Designing a small binder for an N-acetyltransferase

How can a small protein hold on to a surface that offers greasy side chains, positive charges and exposed backbone close together? The first call for nonpolar packing, the second for polar or acidic partners, and the third for well-aimed hydrogen bonds. That is the problem posed by this site on an N-acetyltransferase family protein from the Bacteroidota/Chlorobiota group. All structures and verdicts on binding here come from computation, not measurement.

The target sequence: MIIRNALEEDIPHILNIINEAIINTTSVYDYAPRTLQTQTEWFNKKINDNMPVVVGEIDGKVIAFGSYGIFRPWEGYRFSVEHSVYVDKNHRGKGLGKKLLKQLIEKAKLQGYHTMIAGIDATNLASISLHEKFGFKEAGRFKEVGHKFNTWLDLVFMQLML

The starting binder, of 71 residues: NDFTEEETNKLIIKFLIEFIDKVDDVTEENIEFARKKIKKTLGKLGASDKFIKKFFKKFKKQLKILEAYIN

The predicted pose of the binder on its target:
């Protein structure tokens, strides 16, 4: 099990992972699966913005990825990042989600960011639990700010001071 | 005594953190150990058997989410 910086050749695997999350879960409040072109533009923007994209691989197969970016697009937010981590559903129980989150936290500290934020669906008690274990604390809840699968979704923001 | 939804979610989070600390995998053995601990802990707090069963069902659902997406 290896955690490393993503390469251009990883983009199709990252795409498969995020599209499963988009289609089947409330981990992403989006509806349409992304295209290879859209995911490539996403990757190139991360590189250009000096934001990390990390992958986890097992036996040469990329089965997890994580990244962060600026929390909001205005200059006053430039020290605040929001992260996401996704793991292929077929490789559960291998600790990759925890390991990716740990590495993203360390990278954000090294880059001099002040705080890291996670937006988590309120019903995802597992993810909330994992983030609490890493020192994140609930900063706020928004009722019914998301809508997916014909239902309203509450969003929890958790925050870690770096 | 039975708990509010908010109290129930806080307790589930506590048991999930303890589970994550102990194990790398979600197995039937680890699930059974968690079930016994939940039953003992909630029973000491006065929760009904009916509530304990519903609580554990919700806890297992959260473990399935953990297993599928966050590990």
């Amino acid at each position: 099990m290896i955690i490393r910086n993503a390469l251009e050749e990883d983009i199709p695997h990252i795409l498969n992972i995020i599209n499963e999350a988009i289609i089947n879960t409330t981990s992403v409040y989006d509806y349409a699966p992304r295209t290879l072109q859209t995911q490539t533009e996403w990757f190139n923007k991360k590189i250009n913005d000096n934001m990390p994209v990390v992958v986890g691989e097992i036996d040469g197969k990329v089965i997890a990825f994580g990244s962060y970016g600026i929390f909001r697009p205005w200059e006053g937010y430039r020290f605040s990042v929001e992260h996401s981590v996704y793991v292929d559903k077929n490789h559960r129980g291998k600790g990759l989600g925890k390991k990716l989150l740990k590495q993203l936290i360390e990278k954000a500290k090294l880059q001099g960011y002040h705080t890291m934020i996670a937006g988590i669906d309120a019903t995802n008690l597992a993810s909330i639990s994992l983030h609490e274990k890493f020192g994140f604390k609930e900063a706020g809840r928004f009722k019914e700010v998301g809508h997916k699968f014909n239902t309203w979704l509450d969003l929890v923001f958790m925050q870690l001071m770096l | 005594n039975d708990f509010t939804e908010e109290e129930t979610n806080k307790l589930i989070i506590k048991f999930l953190i303890e589970f994550i600390d102990k194990v790398d995998d979600v197995t039937e053995e680890n699930i059974e150990f968690a079930r016994k601990k939940i039953k003992k802990t909630l029973g000491k707090l006065g929760a009904s058997d009916k509530f304990i069963k519903k609580f554990f069902k919700k806890f297992k659902k959260q473990l399935k989410i953990l297993e599928a997406y966050i590990n």

In the starting model, the binder's first helix lies along the target helix running from Leu125 to Lys133, while its third helix and C-terminal tail make further contacts. Each candidate is built from, and compared with, the best design so far, called the parent. Substitutions always refer to the binder.

1. Does predicted binding go down after Asp21→Ser/Lys58→Arg/Gln62→Met/Glu67→Ala? Yes, it goes down. In the parent, Asp21 and Glu67 form salt bridges with target Lys133 and Arg92, Gln62 hydrogen-bonds to target backbone, and Lys58 only grazes target Leu125. The candidate has no reliable pose. Removing those polar partners may be costly, but no single substitution can be blamed.

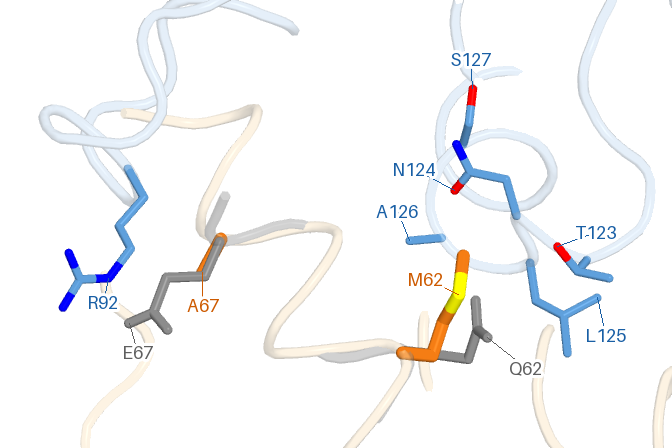
Gln62→Met and Glu67→Ala on the parent's pose near target Arg92 and Thr123 to Ser127, with old side chains gray, new ones orange and target residues blue. Here and below, any dashes link polar atoms that lie close in one sampled model; only those that persist from model to model count as bonds in the text.

2. Is Leu66→Ile a predicted improvement over the parent? No, it is on par. Both isomers, in the binder's tail, rest against target Ala126. The pose shifts: binder Ile20 gains packing on target Ser129 and Leu130, and binder Asp24 a backbone hydrogen bond with target Gly95, while Glu67 loses its salt bridge. These changes may cancel, and the parent stays.

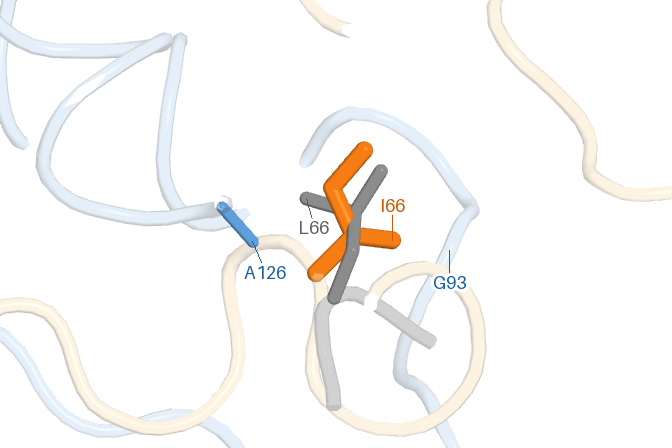
Leu66→Ile beside target Gly93 and Ala126.

3. Does Ile17→Val weaken or strengthen the modelled grip? Neither, it is essentially unchanged. Ile17, in the first helix, lies against target Ser129 and Glu132. Valine is a carbon smaller, but its contacts cannot be read because the candidate's placement is uncertain. Isoleucine is kept.

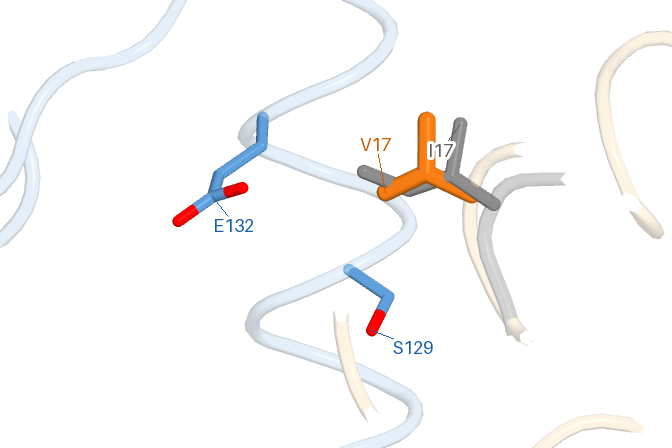
Ile17→Val beside target Ser129 and Glu132.

4. After Gln62→His/Leu66→Phe/Tyr69→His/Asn71→Arg, does predicted binding fall? Yes, it falls. The parent's Gln62 and Leu66 both engage target Ala126, whereas Tyr69 and Asn71 merely brush the target. No dependable pose emerges. Rings may fit poorly where the glutamine and leucine sit, though the four effects cannot be separated.

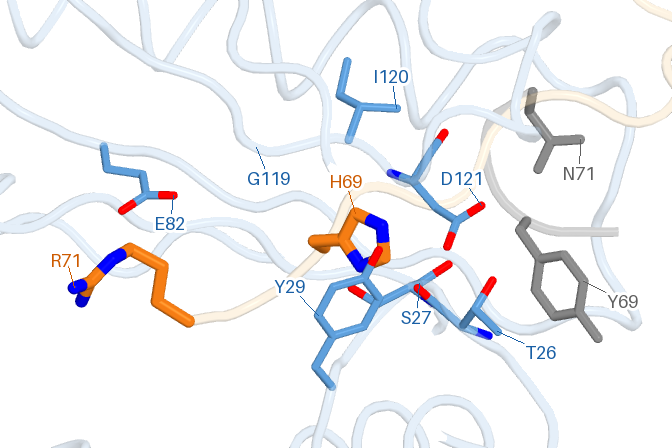
Tyr69→His and Asn71→Arg on the parent's pose, near target Ser27, Tyr29, Glu82 and Asp121.

5. Does Gln62→Lys improve on the parent in the prediction? No, it is a step backward. From the third helix, Gln62 hydrogen-bonds to the backbone of target Thr123, Leu125 and Ala126, and packs against Leu125. An amide can both donate and accept hydrogen bonds, while lysine can only donate. That difference may matter at the start of a target helix, where backbone NH groups need acceptors, but the lysine's position is unresolved.

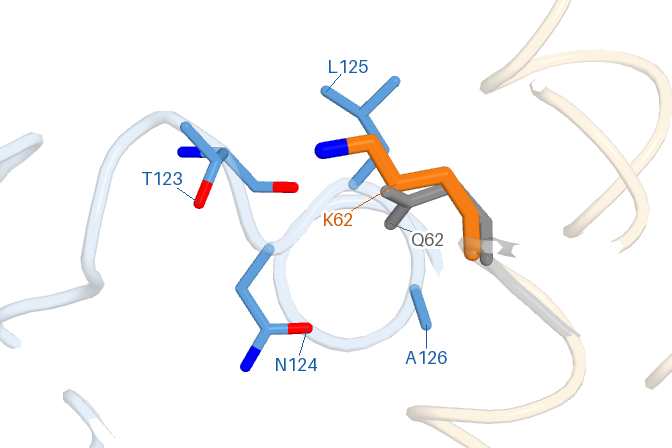
Gln62→Lys on the parent's pose, beside target Thr123 to Ala126.

6. Is the computed grip weaker or stronger with Tyr69→Arg? It is weaker. This tail tyrosine makes only glancing contact with target Val87, and the arginine candidate has no trustworthy pose. The contacts do not explain the loss.

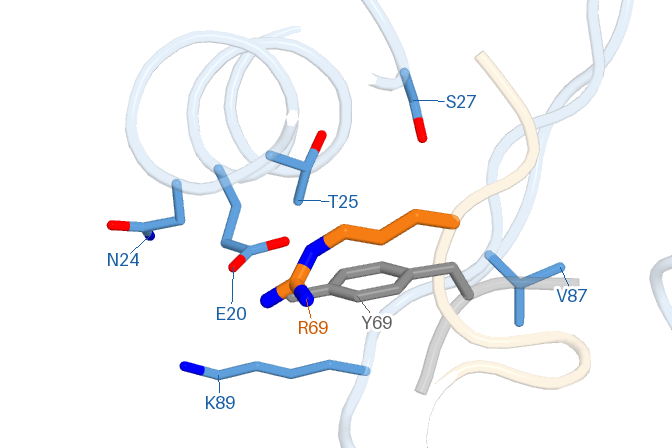
Tyr69→Arg on the parent's pose, near target Glu20, Ser27, Val87 and Lys89.

7. Does predicted binding drop with Gln62→Trp? Yes, it drops, again without a settled pose. Tryptophan is bulky and lacks the amide oxygen that can accept hydrogen bonds from target backbone. Together with the lysine result, this suggests that glutamine's size and bonding pattern suit the spot.

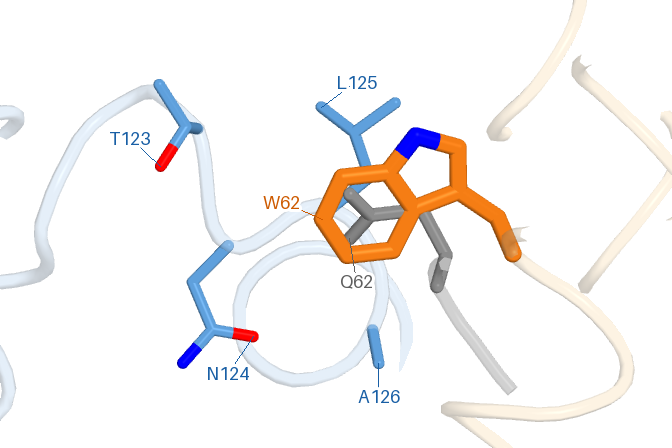
Gln62→Trp beside target Thr123 to Ala126.

8. Is Lys58→Ser/Leu66→Ile/Glu67→Val/Tyr69→Gly predicted to be an improvement? No, it is about level, although the binder repositions. Ser58 has no lasting contact, and residue 66 moves from target Ala126 to Val87 and Arg92. Residue 67 trades its salt bridge for packing on target Val85 and Leu130, and the Gly69 backbone hydrogen-bonds to target Tyr86. The tail evidently has more than one modelled arrangement, but the parent stays.

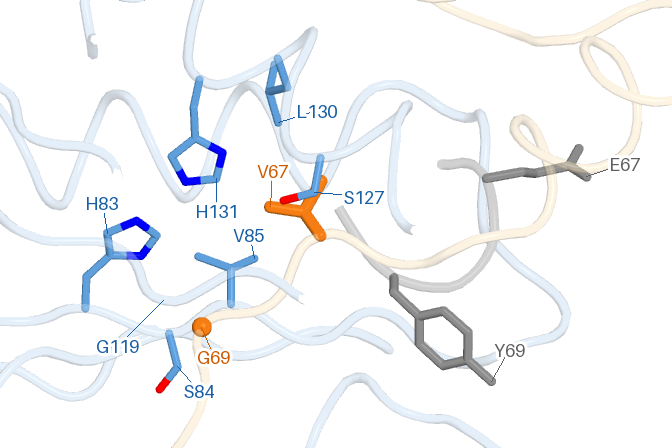
Glu67→Val and Tyr69→Gly, with the parent laid onto the new pose, near target Val85, Ser127, Leu130 and His131.

9. Does Ile20→Leu/Asp21→Thr/Lys58→Glu/Glu67→Val loosen or tighten the predicted hold? It loosens it. In the parent, Ile20 and Asp21 both meet target Lys133, and Glu67 pairs with target Arg92. The candidate cannot be placed with confidence. As in the first candidate, both salt-bridging acids are gone, a plausible but unproven cause.

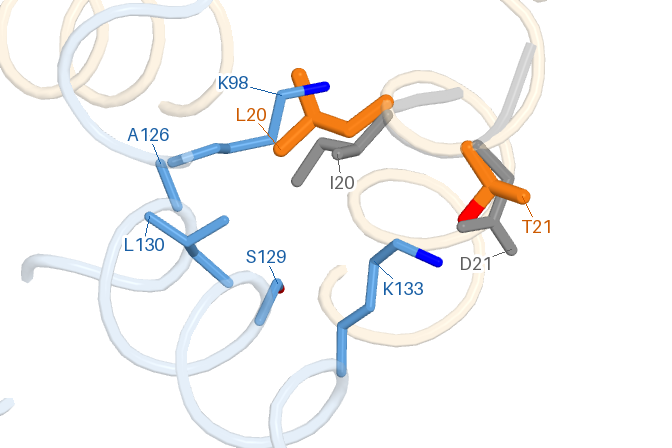
Ile20→Leu and Asp21→Thr on the parent's pose, near target Lys98, Ser129, Leu130 and Lys133.

10. Does predicted binding go down after Ile20→Glu? No, it goes up instead. Isoleucine at this first-helix position only packs against target Lys133. Glutamate keeps that contact and forms salt bridges with target Lys98 and Lys133, which probably accounts for the gain. Binder Ile17 also reaches Lys133, while Glu67 loses its salt bridge with target Arg92. This candidate becomes the parent.

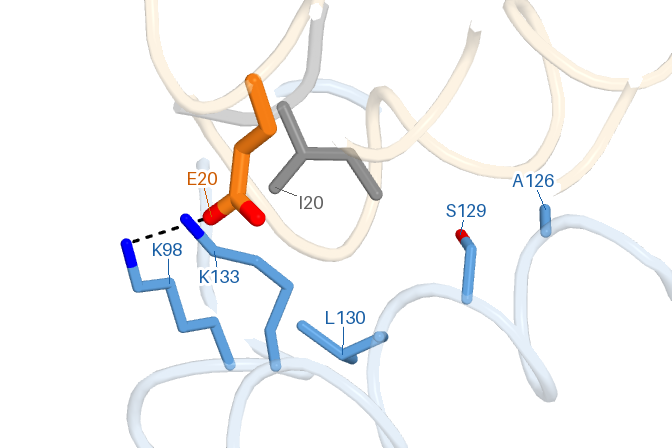
Ile20→Glu among target Lys98, Ala126, Ser129, Leu130 and Lys133.

11. Is Glu20→Met a predicted improvement over this parent? Yes, it is. Methionine gives up the salt bridges and lies against target Ser129, Leu130 and Lys133. Charge is therefore not required here. Both glutamate and methionine reach farther and flex more than isoleucine, and nonpolar packing seems to repay that reach better than exposed ion pairs do. Met20 is carried forward.

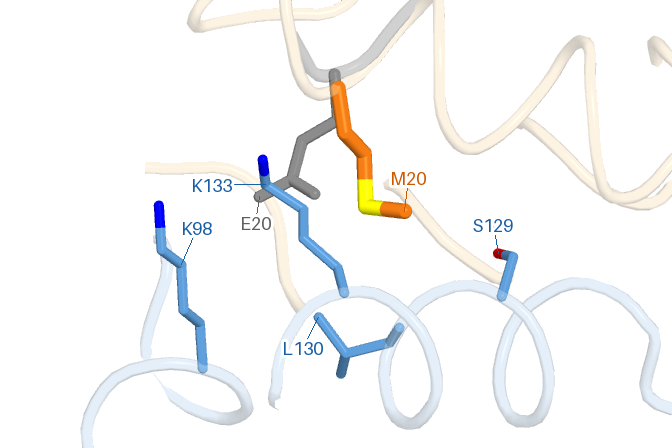
Glu20→Met among target Lys98, Ser129, Leu130 and Lys133.

12. Does Ile13→Phe/Leu16→Lys/Met20→Phe/Leu66→Phe weaken or strengthen the modelled grip? It weakens it greatly. The parent's Ile13, Leu16 and Met20 form a nonpolar stripe along target Leu125 to Lys133, with Leu66 on target Ala126. No convincing pose remains. Rigid rings and a new charge probably disrupt this close fit, though their shares are unknown.

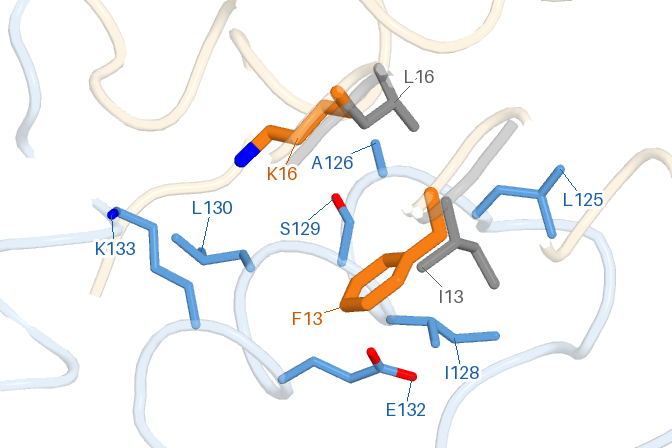
Ile13→Phe and Leu16→Lys on the parent's pose, near target Leu125, Ile128 and Ser129.

13. Does predicted binding decline with Glu67→Gln? No, it stays level. In this parent, Glu67 rests on target Arg92 without a salt bridge, and its backbone hydrogen-bonds to target Gly93. Glutamine only skims both residues, so these contacts and the charge appear to contribute little in this pose. Glutamate stays.

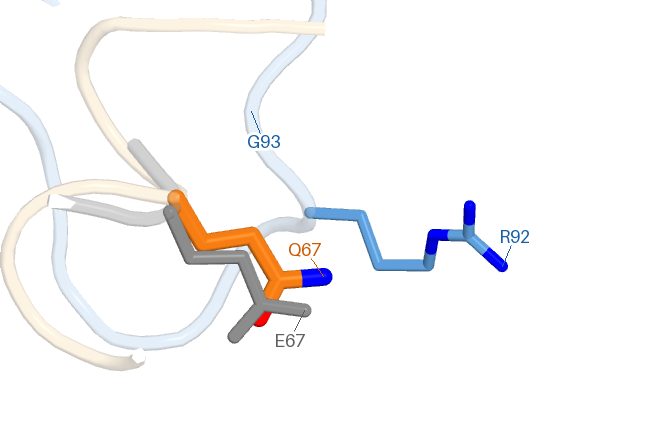
Glu67→Gln beside target Arg92 and Gly93.

14. Is Asn9→Asp/Ala68→Gly/Tyr69→Asn/Ile70→Leu an improvement in the prediction? Yes, and the pose shifts. Residue 9 still packs on target Leu125, while residue 68 largely lets go of target Arg92. Residue 69 leaves target Gly97 and Leu130 to hydrogen-bond with target Ser27, Asn124 and the backbone of Val87. Residue 70 exchanges a backbone bond with target Gly95 for one with Val85, and its leucine nestles among target Val85, Gly97, Leu101, Leu130 and His131. The backbone of binder residues 66 and 67 now bonds to target Gly93 and Gly97. Glycine's flexibility may help the tail settle this way, but credit belongs to the whole set, which is carried forward.

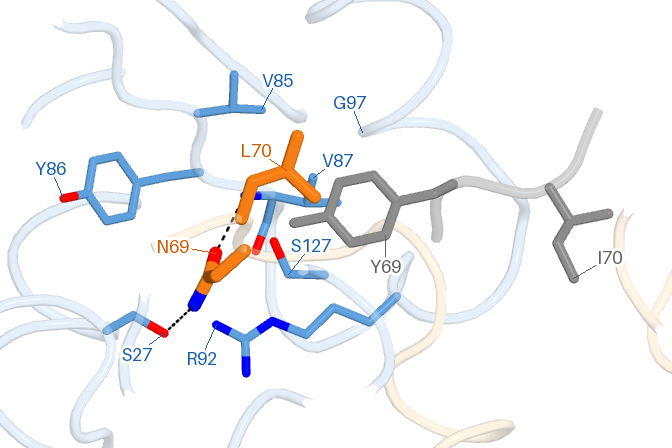
Ile70→Leu and Tyr69→Asn, with the parent laid onto the new pose, near target Ser27, Val85, Tyr86, Val87 and Gly97.

15. Is the computed hold weaker or stronger with Ile17→Tyr/Met20→Tyr/Lys64→Gln/Asn71→Glu? It is far weaker. Tyr17 still reaches target Ser129 and Lys133, but Tyr20 keeps none of methionine's steady packing. Residue 64 is peripheral either way. Glu71 lacks the hydrogen bonds that Asn71 makes to the backbone of target His83, Val85 and Gly119, and the shifted tail loses its bonds to target Gly93 and Gly97. Damage to both helix and tail probably contributes.

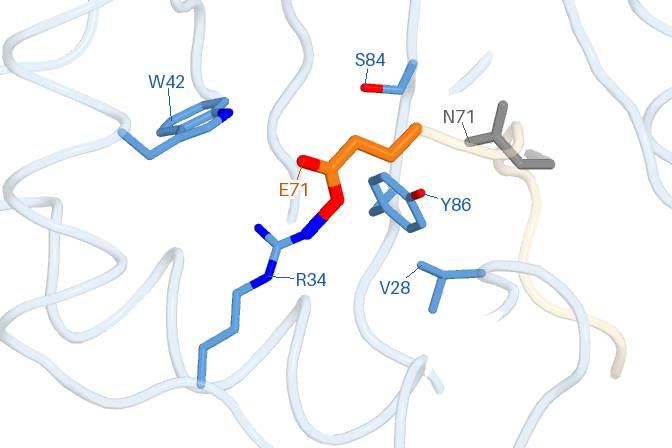
Asn71→Glu, with the parent laid onto the new pose, near target Arg34, Trp42, Ser84 and Tyr86.

16. After Glu67→Asp, does predicted binding go down? No, it rises. Aspartate keeps the packing on target Gly95 and the backbone bond with Gly97, but loses glutamate's contacts with target Lys98 and Leu130. The contacts alone do not explain the gain; a shorter acid may simply fit this glycine-rich stretch more easily. This candidate becomes the parent.

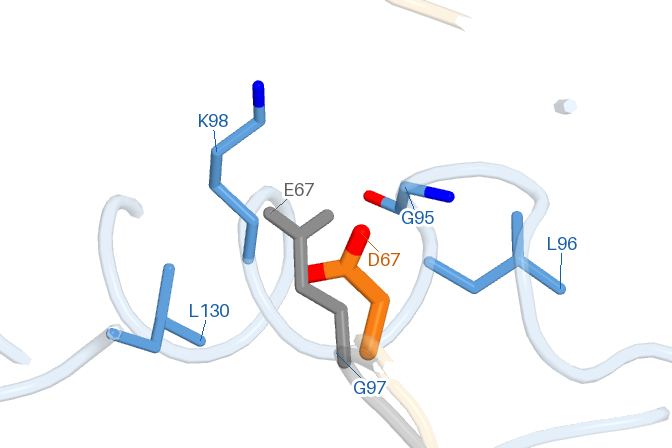
Glu67→Asp near target Gly95 to Lys98 and Leu130.

17. Is Ile17→Leu a predicted improvement? No, it is a step back. Leucine still touches target Ser129 and Lys133 but no longer Glu132, and binder Asn71 loses a backbone hydrogen bond to target Ser27. Since valine was level in an earlier parent, branching close to the backbone, which valine and isoleucine share, may suit this position.

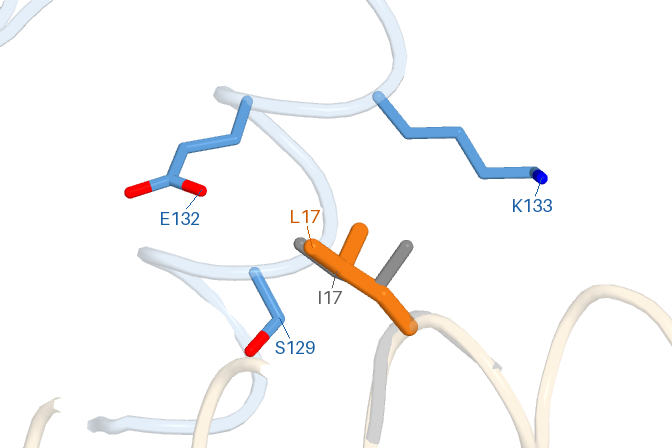
Ile17→Leu beside target Ser129, Glu132 and Lys133.

18. Does Asn69→Tyr weaken or strengthen the modelled grip? It weakens it sharply. Asparagine sits against target Ser27 and Tyr86 and bonds to the backbone of Val87. Tyrosine lies instead on target Ala126, Ser127 and Leu130, with hydrogen bonds to Lys98 and Asn124. The pose shifts, and the tail's backbone bonds to target Gly93 and Gly97 vanish. This reversal suggests that the compact amide is important to the rearranged tail, so Asn69 stays.

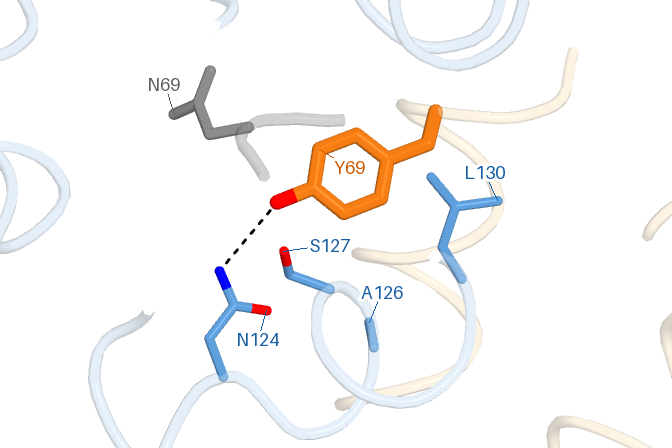
Asn69→Tyr, with the parent laid onto the new pose, near target Asn124, Ala126, Ser127 and Leu130.

The best design is candidate 16, which differs from the start by Asn9→Asp/Ile20→Met/Glu67→Asp/Ala68→Gly/Tyr69→Asn/Ile70→Leu. It is predicted to bind far better than the starting binder, and its interface is modelled with confidence.

Its sequence: NDFTEEETDKLIIKFLIEFMDKVDDVTEENIEFARKKIKKTLGKLGASDKFIKKFFKKFKKQLKILDGNLN

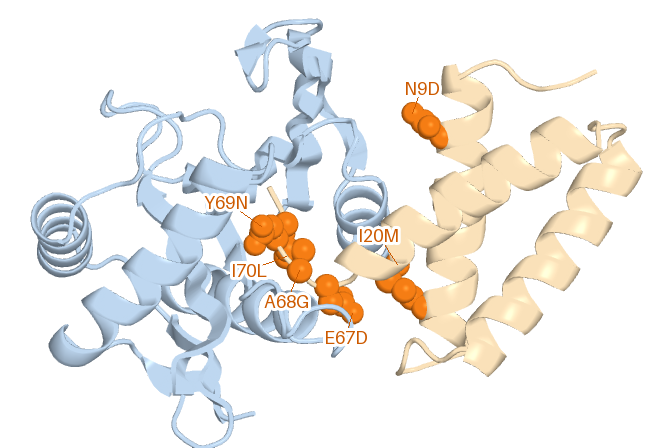
The final complex, with the target pale blue, the binder pale orange and side chains that differ from the start shown as orange spheres.

What does this target want from a binder? Along its helix from Leu125 to Lys133, the predictions favor a nonpolar stripe made of binder Ile12, Ile13, Leu16 and Ile17, followed by a long, flexible Met20. Binder Asp21 pairs with target Lys133, and binder Gln62 offers its amide to the target backbone at Thr123, Leu125 and Ala126.

In the binder's tail, the predictions favor a short acid at 67 beside target Gly95 and Gly97, and a compact amide at 69 against target Ser27, Tyr86 and Val87. The best model also has Leu70 tucked among target Val85, Leu101 and Leu130, and Asn71 bonded to the backbone of the target's strands, although neither is tested alone.

The predictions argue against lysine or tryptophan at binder position 62, leucine at 17, and arginine or tyrosine at 69. Aromatic rings at 13, 17, 20 and 66, and the loss of Asp21, also accompany poorer predicted binding, though only in combination with other substitutions.